Researcher: The target is a DUF2314 domain-containing protein from unclassified Myxococcales: MIRTVLLASVLAVCVGCKGSKNDPVVSVSDTDPELNAAIAEAKRRWPEFVTAFNEGTGERFSAKYPFPKSTGSVEHVWLSVTTINADQVTGTLDNDPVGDIGHKRGETVTVPSKDISDWLYSVSGKNEMVGGFTIKVLLARERR

The starting nanobody, numbered sequentially along the chain, is: EVQLVESGGGLVQAGGSLRLSCVASGISFNLPFMAWYRQPPGNERDWVATIYFDTTLYADSVKGRFTVSRDNAKNTLYLQMNSLEPEDTATYYCWDLFNNIWGQGTLVTVSS

Modeller: Every structure and outcome here is a computed prediction, and none rests on a binding measurement.

Researcher: The first round mutates binder Asp54 to Tyr and Thr55 to Asp in CDR2, and Asn99 to Ser in CDR3. What do they touch, and how is the bound state affected?

Modeller: The starting design has no reliable placement on the target, so its contacts are unknown. The mutations are predicted to destabilise the bound state, and we keep the start as the working design. The variant is also unplaced, so no contact explains the loss.

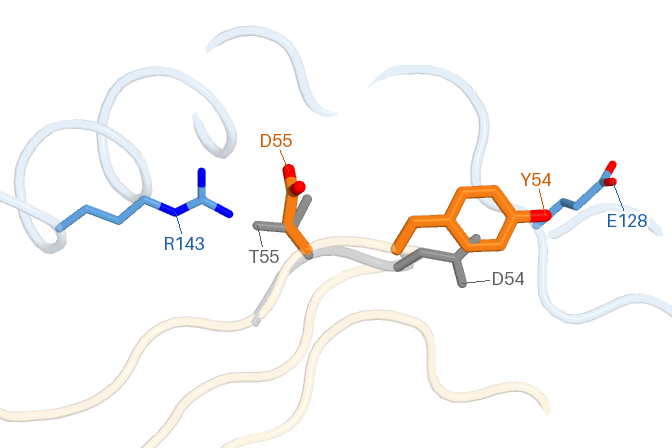
Asp54 to Tyr and Thr55 to Asp with target Glu128 and Arg143, the old binder overlaid on the new pose; old side chains are gray, new ones orange and target residues blue. Throughout, dashed lines are the polar contacts of just the one model drawn; the text counts only contacts that most of the models share.

Researcher: Should I prioritize binder Ser28 to Gln in CDR1, together with Asp54 to Thr?

Modeller: No, predicted binding falls. The pair lengthens one polar side chain and removes a negative charge, but the pose stays uncertain and the cause unclear.

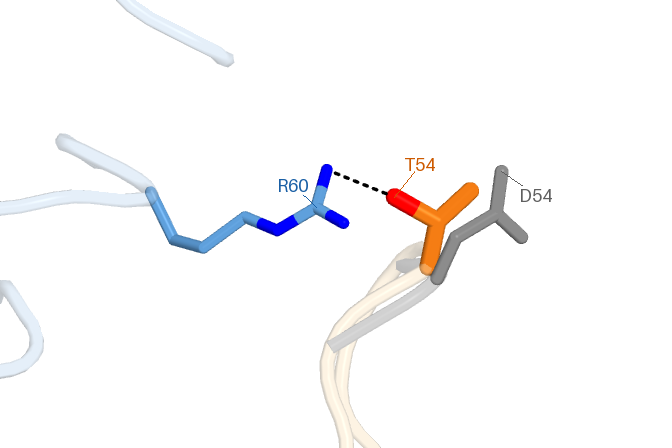
Asp54 to Thr with target Arg60, the old binder overlaid on the new pose.

Researcher: Are binder Tyr52 to Phe and Phe53 to Ile in CDR2, plus Ile101 to Val in CDR3, enhancing, neutral or detrimental?

Modeller: Detrimental to predicted affinity. These fairly conservative swaps yield no dependable interface to interpret.

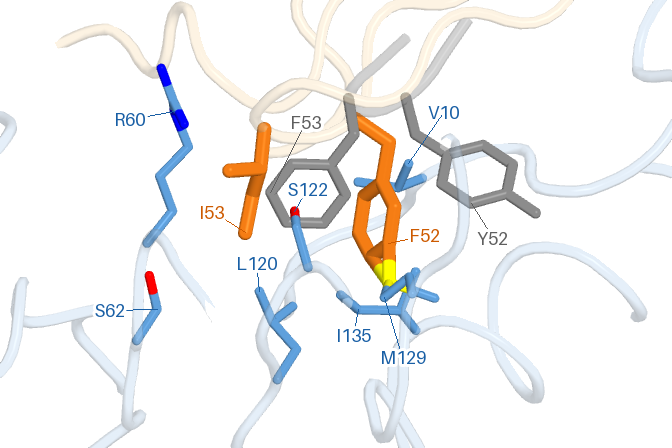
Phe53 to Ile and Tyr52 to Phe, with target residues including Arg60, Leu120 and Met129.

Researcher: What do binder Asn30 to Ile in CDR1 and Trp95 to Asn in CDR3 do to the bound state?

Modeller: It is modelled as less stable. Losing a large aromatic surface could matter, but with two mutations and no trustworthy pose, that is a guess.

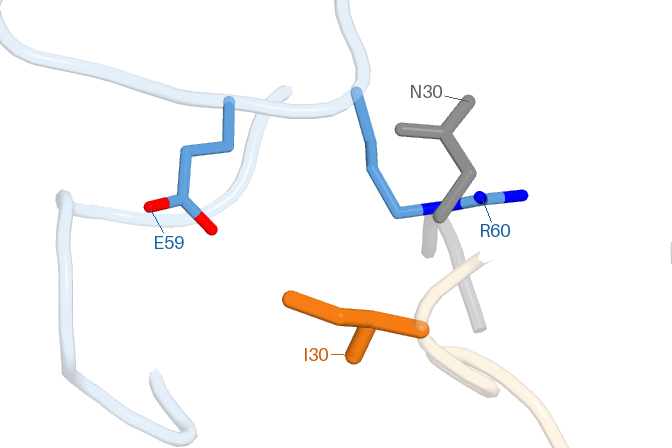
Asn30 to Ile with target Glu59 and Arg60, the old binder overlaid on the new pose.

Researcher: Is a binder with Leu97 to Gln and Asn100 to Asp, both in CDR3, a priority to make?

Modeller: No, binding is expected to weaken. The loop becomes more polar, but what it faces remains unresolved.

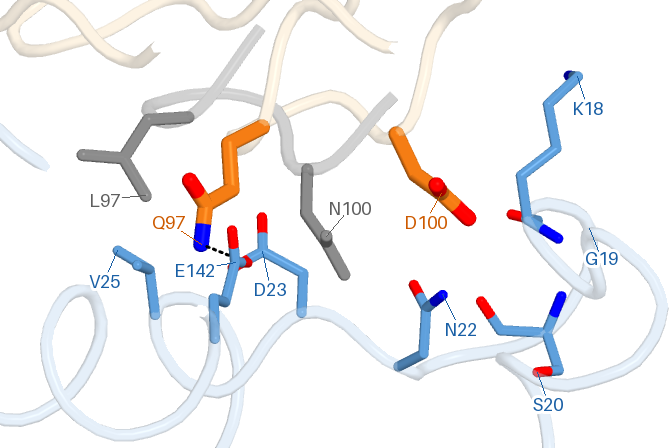
Leu97 to Gln and Asn100 to Asp, with target residues including Lys18, Asp23 and Glu142.

Researcher: How would you classify binder Ile27 to Val in CDR1, with Trp95 to Arg and Leu97 to Gly?

Modeller: Detrimental in the prediction. All three give up hydrophobic surface, though again no settled structure shows whether that is the cause.

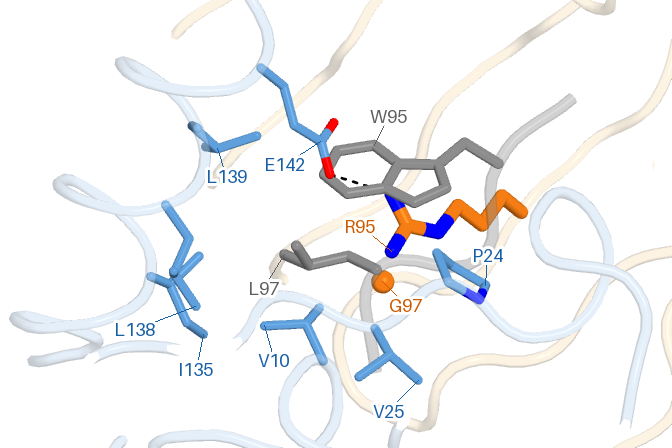
Trp95 to Arg and Leu97 to Gly, with target residues including Ile135, Leu138, Leu139 and Glu142.

Researcher: How does the bound state respond to binder Gly26 to Tyr, Asn30 to Leu and Phe33 to Pro, all in CDR1?

Modeller: Its predicted stability is about the same, and we stay with the start. Neither design is convincingly placed, so this says little about what those positions tolerate.

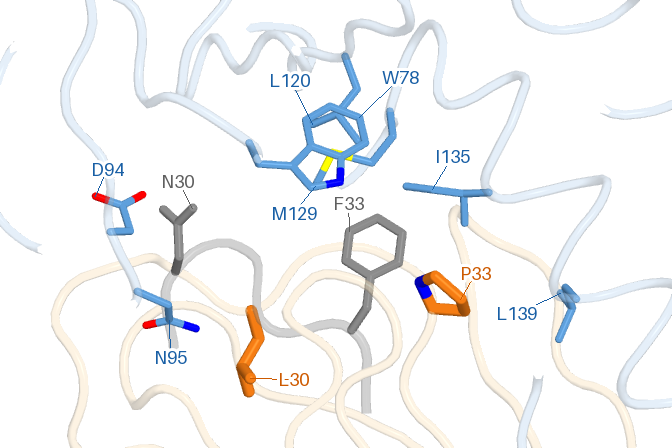
Phe33 to Pro and Asn30 to Leu, with target residues including Trp78, Asp94 and Met129.

Researcher: Should I prioritize binder Leu57 to Glu in CDR2, where the leucine has no known partner?

Modeller: Yes, predicted binding rises, and this becomes the working design. A credible pose appears, with Glu57 forming a salt bridge to Arg143 on a target helix. That charge pairing, which leucine cannot offer, probably helps fix the nanobody's position.

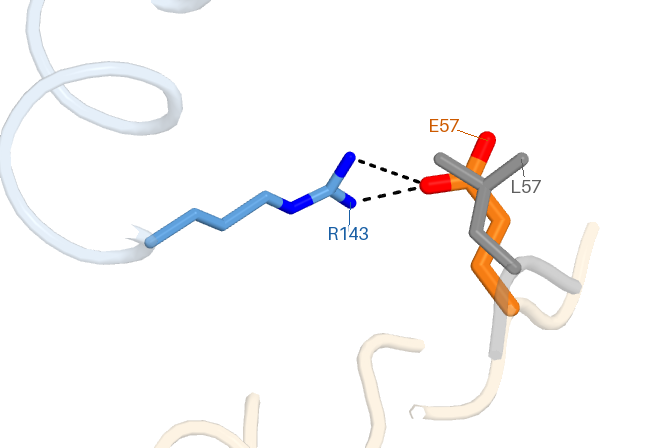
Leu57 to Glu with target Arg143.

Researcher: Binder Leu97 rests against Ile135, Leu138 and Leu139 on that helix. Is Leu97 to Ile enhancing, neutral or detrimental?

Modeller: Roughly neutral for predicted affinity, so the working design keeps leucine. The pose moves, and Ile97 retains only target Leu139. The fuller packing of leucine seems dispensable.

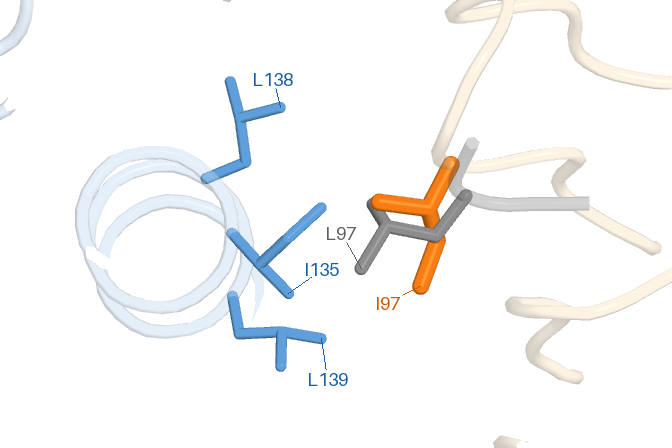
Leu97 to Ile with target Ile135, Leu138 and Leu139.

Researcher: Next come binder Tyr52 to Met, Leu97 to Ile and Phe98 to Lys. Tyr52 grazes target Met129, Leu97 has those same helix contacts, and Phe98 lies against target Trp78 and Ile135. What happens to the bound state?

Modeller: It is predicted to be greatly stabilised, and all three enter the working design. Lys98 still lies against target Trp78 and Ile135, and adds a salt bridge to Asp94, a hydrogen bond to Ser62 and a backbone hydrogen bond to Trp78. Lysine plausibly suits this spot because its carbon chain packs while its tip reaches polar partners. Met52 fits against target Met129 and Leu139, and Ile97 touches Leu139.

As the pose shifts, binder Glu1 and Ser28 pair backbones with target Pro97 and Asp94, respectively. Binder Trp95 gains target Leu138, while binder Phe33 loses target Leu139. Since Ile97 alone is neutral, Met52, Lys98 or the combination probably accounts for the gain.

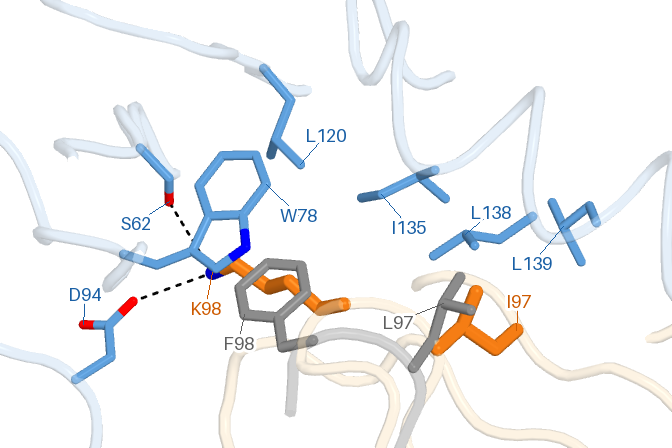
Phe98 to Lys and Leu97 to Ile, with target residues including Ser62, Trp78, Asp94 and Ile135.

Researcher: Binder Trp95 now covers target Leu138, Leu139 and Glu142. Should I prioritize Trp95 to Arg by itself?

Modeller: No, predicted binding falls sharply. Arg95 makes a salt bridge to target Glu142 but abandons both leucines. The binder shifts, and its Glu1, Val2 and Gly26 lose contacts with the target loop from Asn95 to Pro97. New contacts with target Arg105, Tyr121 and Glu142 do not compensate. The broad indole ring probably seats the binder on the helix in a way a charge pair cannot.

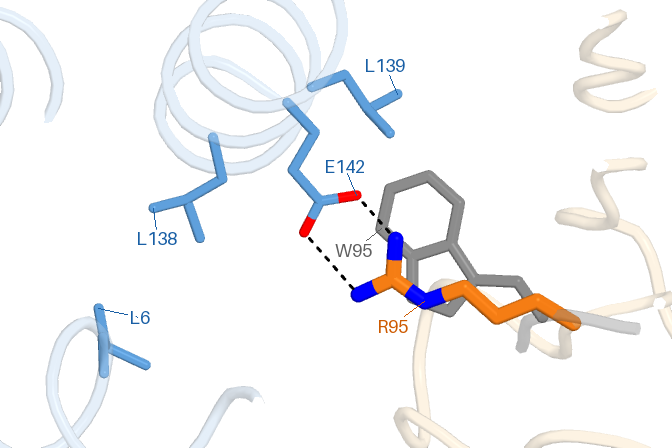
Trp95 to Arg with target Leu6, Leu138, Leu139 and Glu142.

Researcher: Binder Asn100 touches target Leu138. How would you classify Asn100 to Asp alone?

Modeller: Essentially neutral in the prediction, so Asn100 stays. Asp100 keeps the same contact, presumably because its shape is similar, and its charge finds no partner.

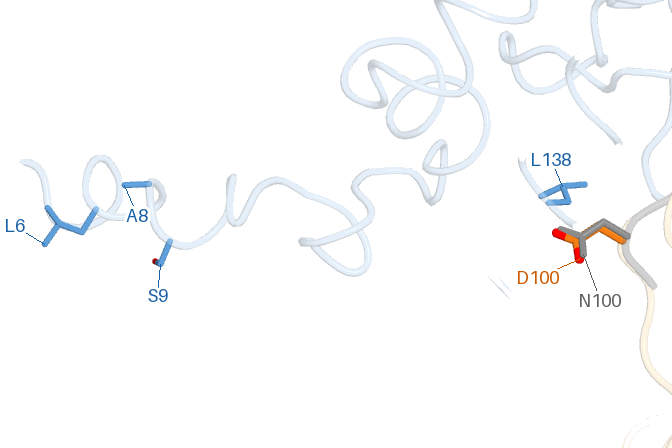
Asn100 to Asp with target Leu6, Ala8, Ser9 and Leu138.

Researcher: Binder Leu31 in CDR1 has no persistent contact, while Phe53 lies against target Arg60, Ser122, Asn127 and Met129. How do Leu31 to Phe and Phe53 to Leu affect the bound state?

Modeller: They are predicted to stabilise it, and both join the working design. Phe31 nestles among target Arg60, Leu120, Tyr121, Ser122 and Met129, while Leu53 keeps Arg60 and Asn127. The smaller residue may make room for a ring arriving from CDR1, though neither mutation is isolated.

The pose adjusts, adding a hydrogen bond from binder Asn30 to target Ser80, and packing of binder Val2 and Ser28 against target Asp96 and Asp94. Binder Glu1, Phe33 and Met52 let go of target Pro97, Leu120 and Leu139, respectively.

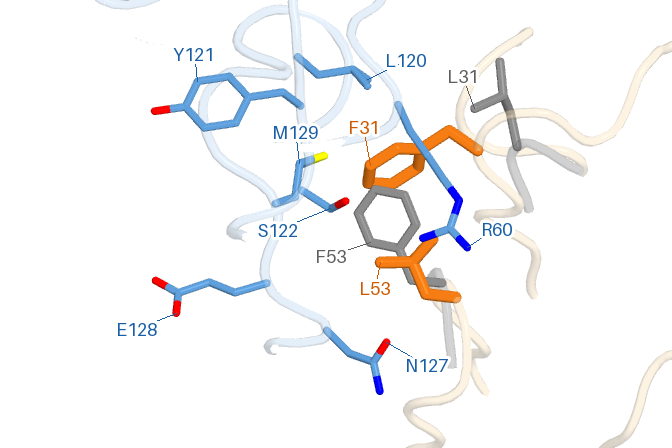
Phe53 to Leu and Leu31 to Phe, with target residues including Arg60, Leu120, Tyr121 and Met129.

Researcher: Neighbouring binder Pro32 makes no lasting contact with the target. Does Pro32 to Tyr deserve priority?

Modeller: No, binding is expected to fall. Tyr32 reaches target Arg60, and the binder picks up contacts with target Leu120, Asn127 and Glu128. However, binder Phe31 loses target Met129, Phe33 loses Ile135, and Val2 loses Asp96. Proline's rigidity may be what holds the flanking phenylalanines in position.

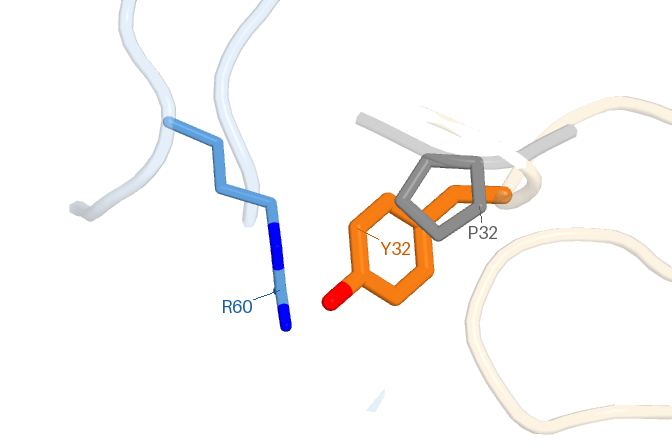
Pro32 to Tyr with target Arg60.

Researcher: Binder Ser28 packs and hydrogen-bonds with target Asp94, Trp95 covers Leu138, Leu139 and Glu142, and Asn99 just brushes target Trp78 and Asn95. How would you classify Ser28 to Ala, Trp95 to Tyr and Asn99 to Ser together?

Modeller: Strongly detrimental to predicted affinity, and the pose is no longer reliable. Alanine lacks the hydroxyl that bonds to the target backbone, and tyrosine offers a smaller ring. Two anchors may weaken at once, but the three effects cannot be separated.

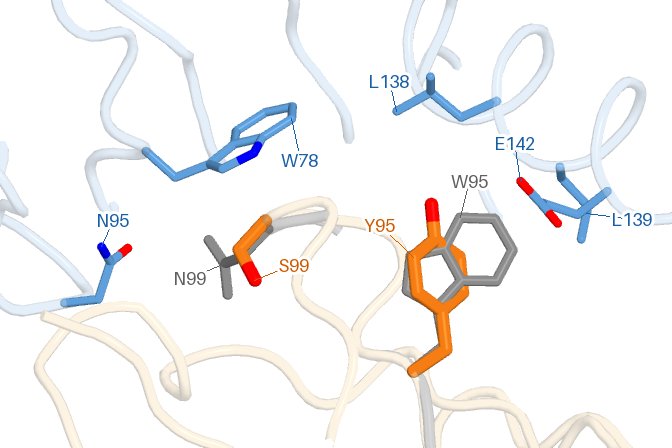
Trp95 to Tyr and Asn99 to Ser with target Trp78, Asn95, Leu138, Leu139 and Glu142, the variant overlaid on the earlier design's pose.

Researcher: Which design is best overall?

Modeller: The working design carrying Leu31 to Phe, Tyr52 to Met, Phe53 to Leu, Leu57 to Glu, Leu97 to Ile and Phe98 to Lys. It has a confidently modelled interface and far better predicted binding than the start: EVQLVESGGGLVQAGGSLRLSCVASGISFNFPFMAWYRQPPGNERDWVATIMLDTTEYADSVKGRFTVSRDNAKNTLYLQMNSLEPEDTATYYCWDIKNNIWGQGTLVTVSS

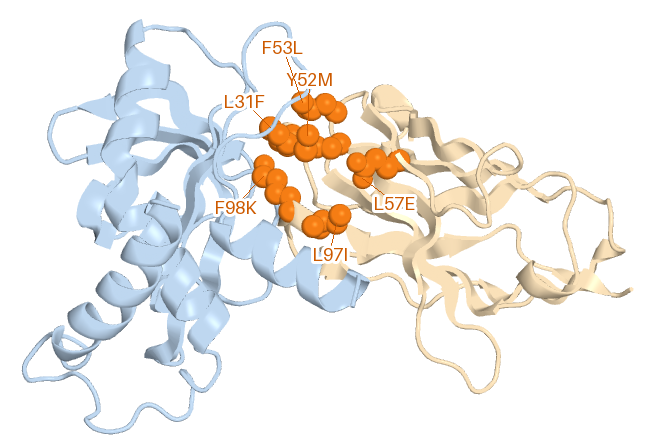
The whole final complex, with the target pale blue, the binder pale orange and side chains that differ from the start as orange spheres.

Researcher: What does this target want from a binder?

Modeller: The predictions favor hydrophobic cover with well-placed charges. On the target helix, Leu138 and Leu139 suit tryptophan at binder position 95, and Arg143 suits glutamate at 57. Target Glu142 meets the binder's framework Tyr37, Arg45 and Trp102.

The target patch around Arg60, Leu120 and Met129 favors phenylalanine at binder position 31, with leucine at 53, methionine at 52 and Phe33 alongside. Target Trp78 and Asp94 suit a long, positive side chain such as lysine at 98. The target loop from Asp94 to Asp96 takes hydrogen bonds from binder Gly26, Ser28 and Asn30. Binder positions 97 and 100 tolerate the conservative swaps tried.

The predictions argue against trading binder Trp95's packing for a salt bridge, replacing Pro32 with a bulky ring, or trimming Ser28, Trp95 and Asn99 together. A new contact can cost more than it brings when established ones are displaced.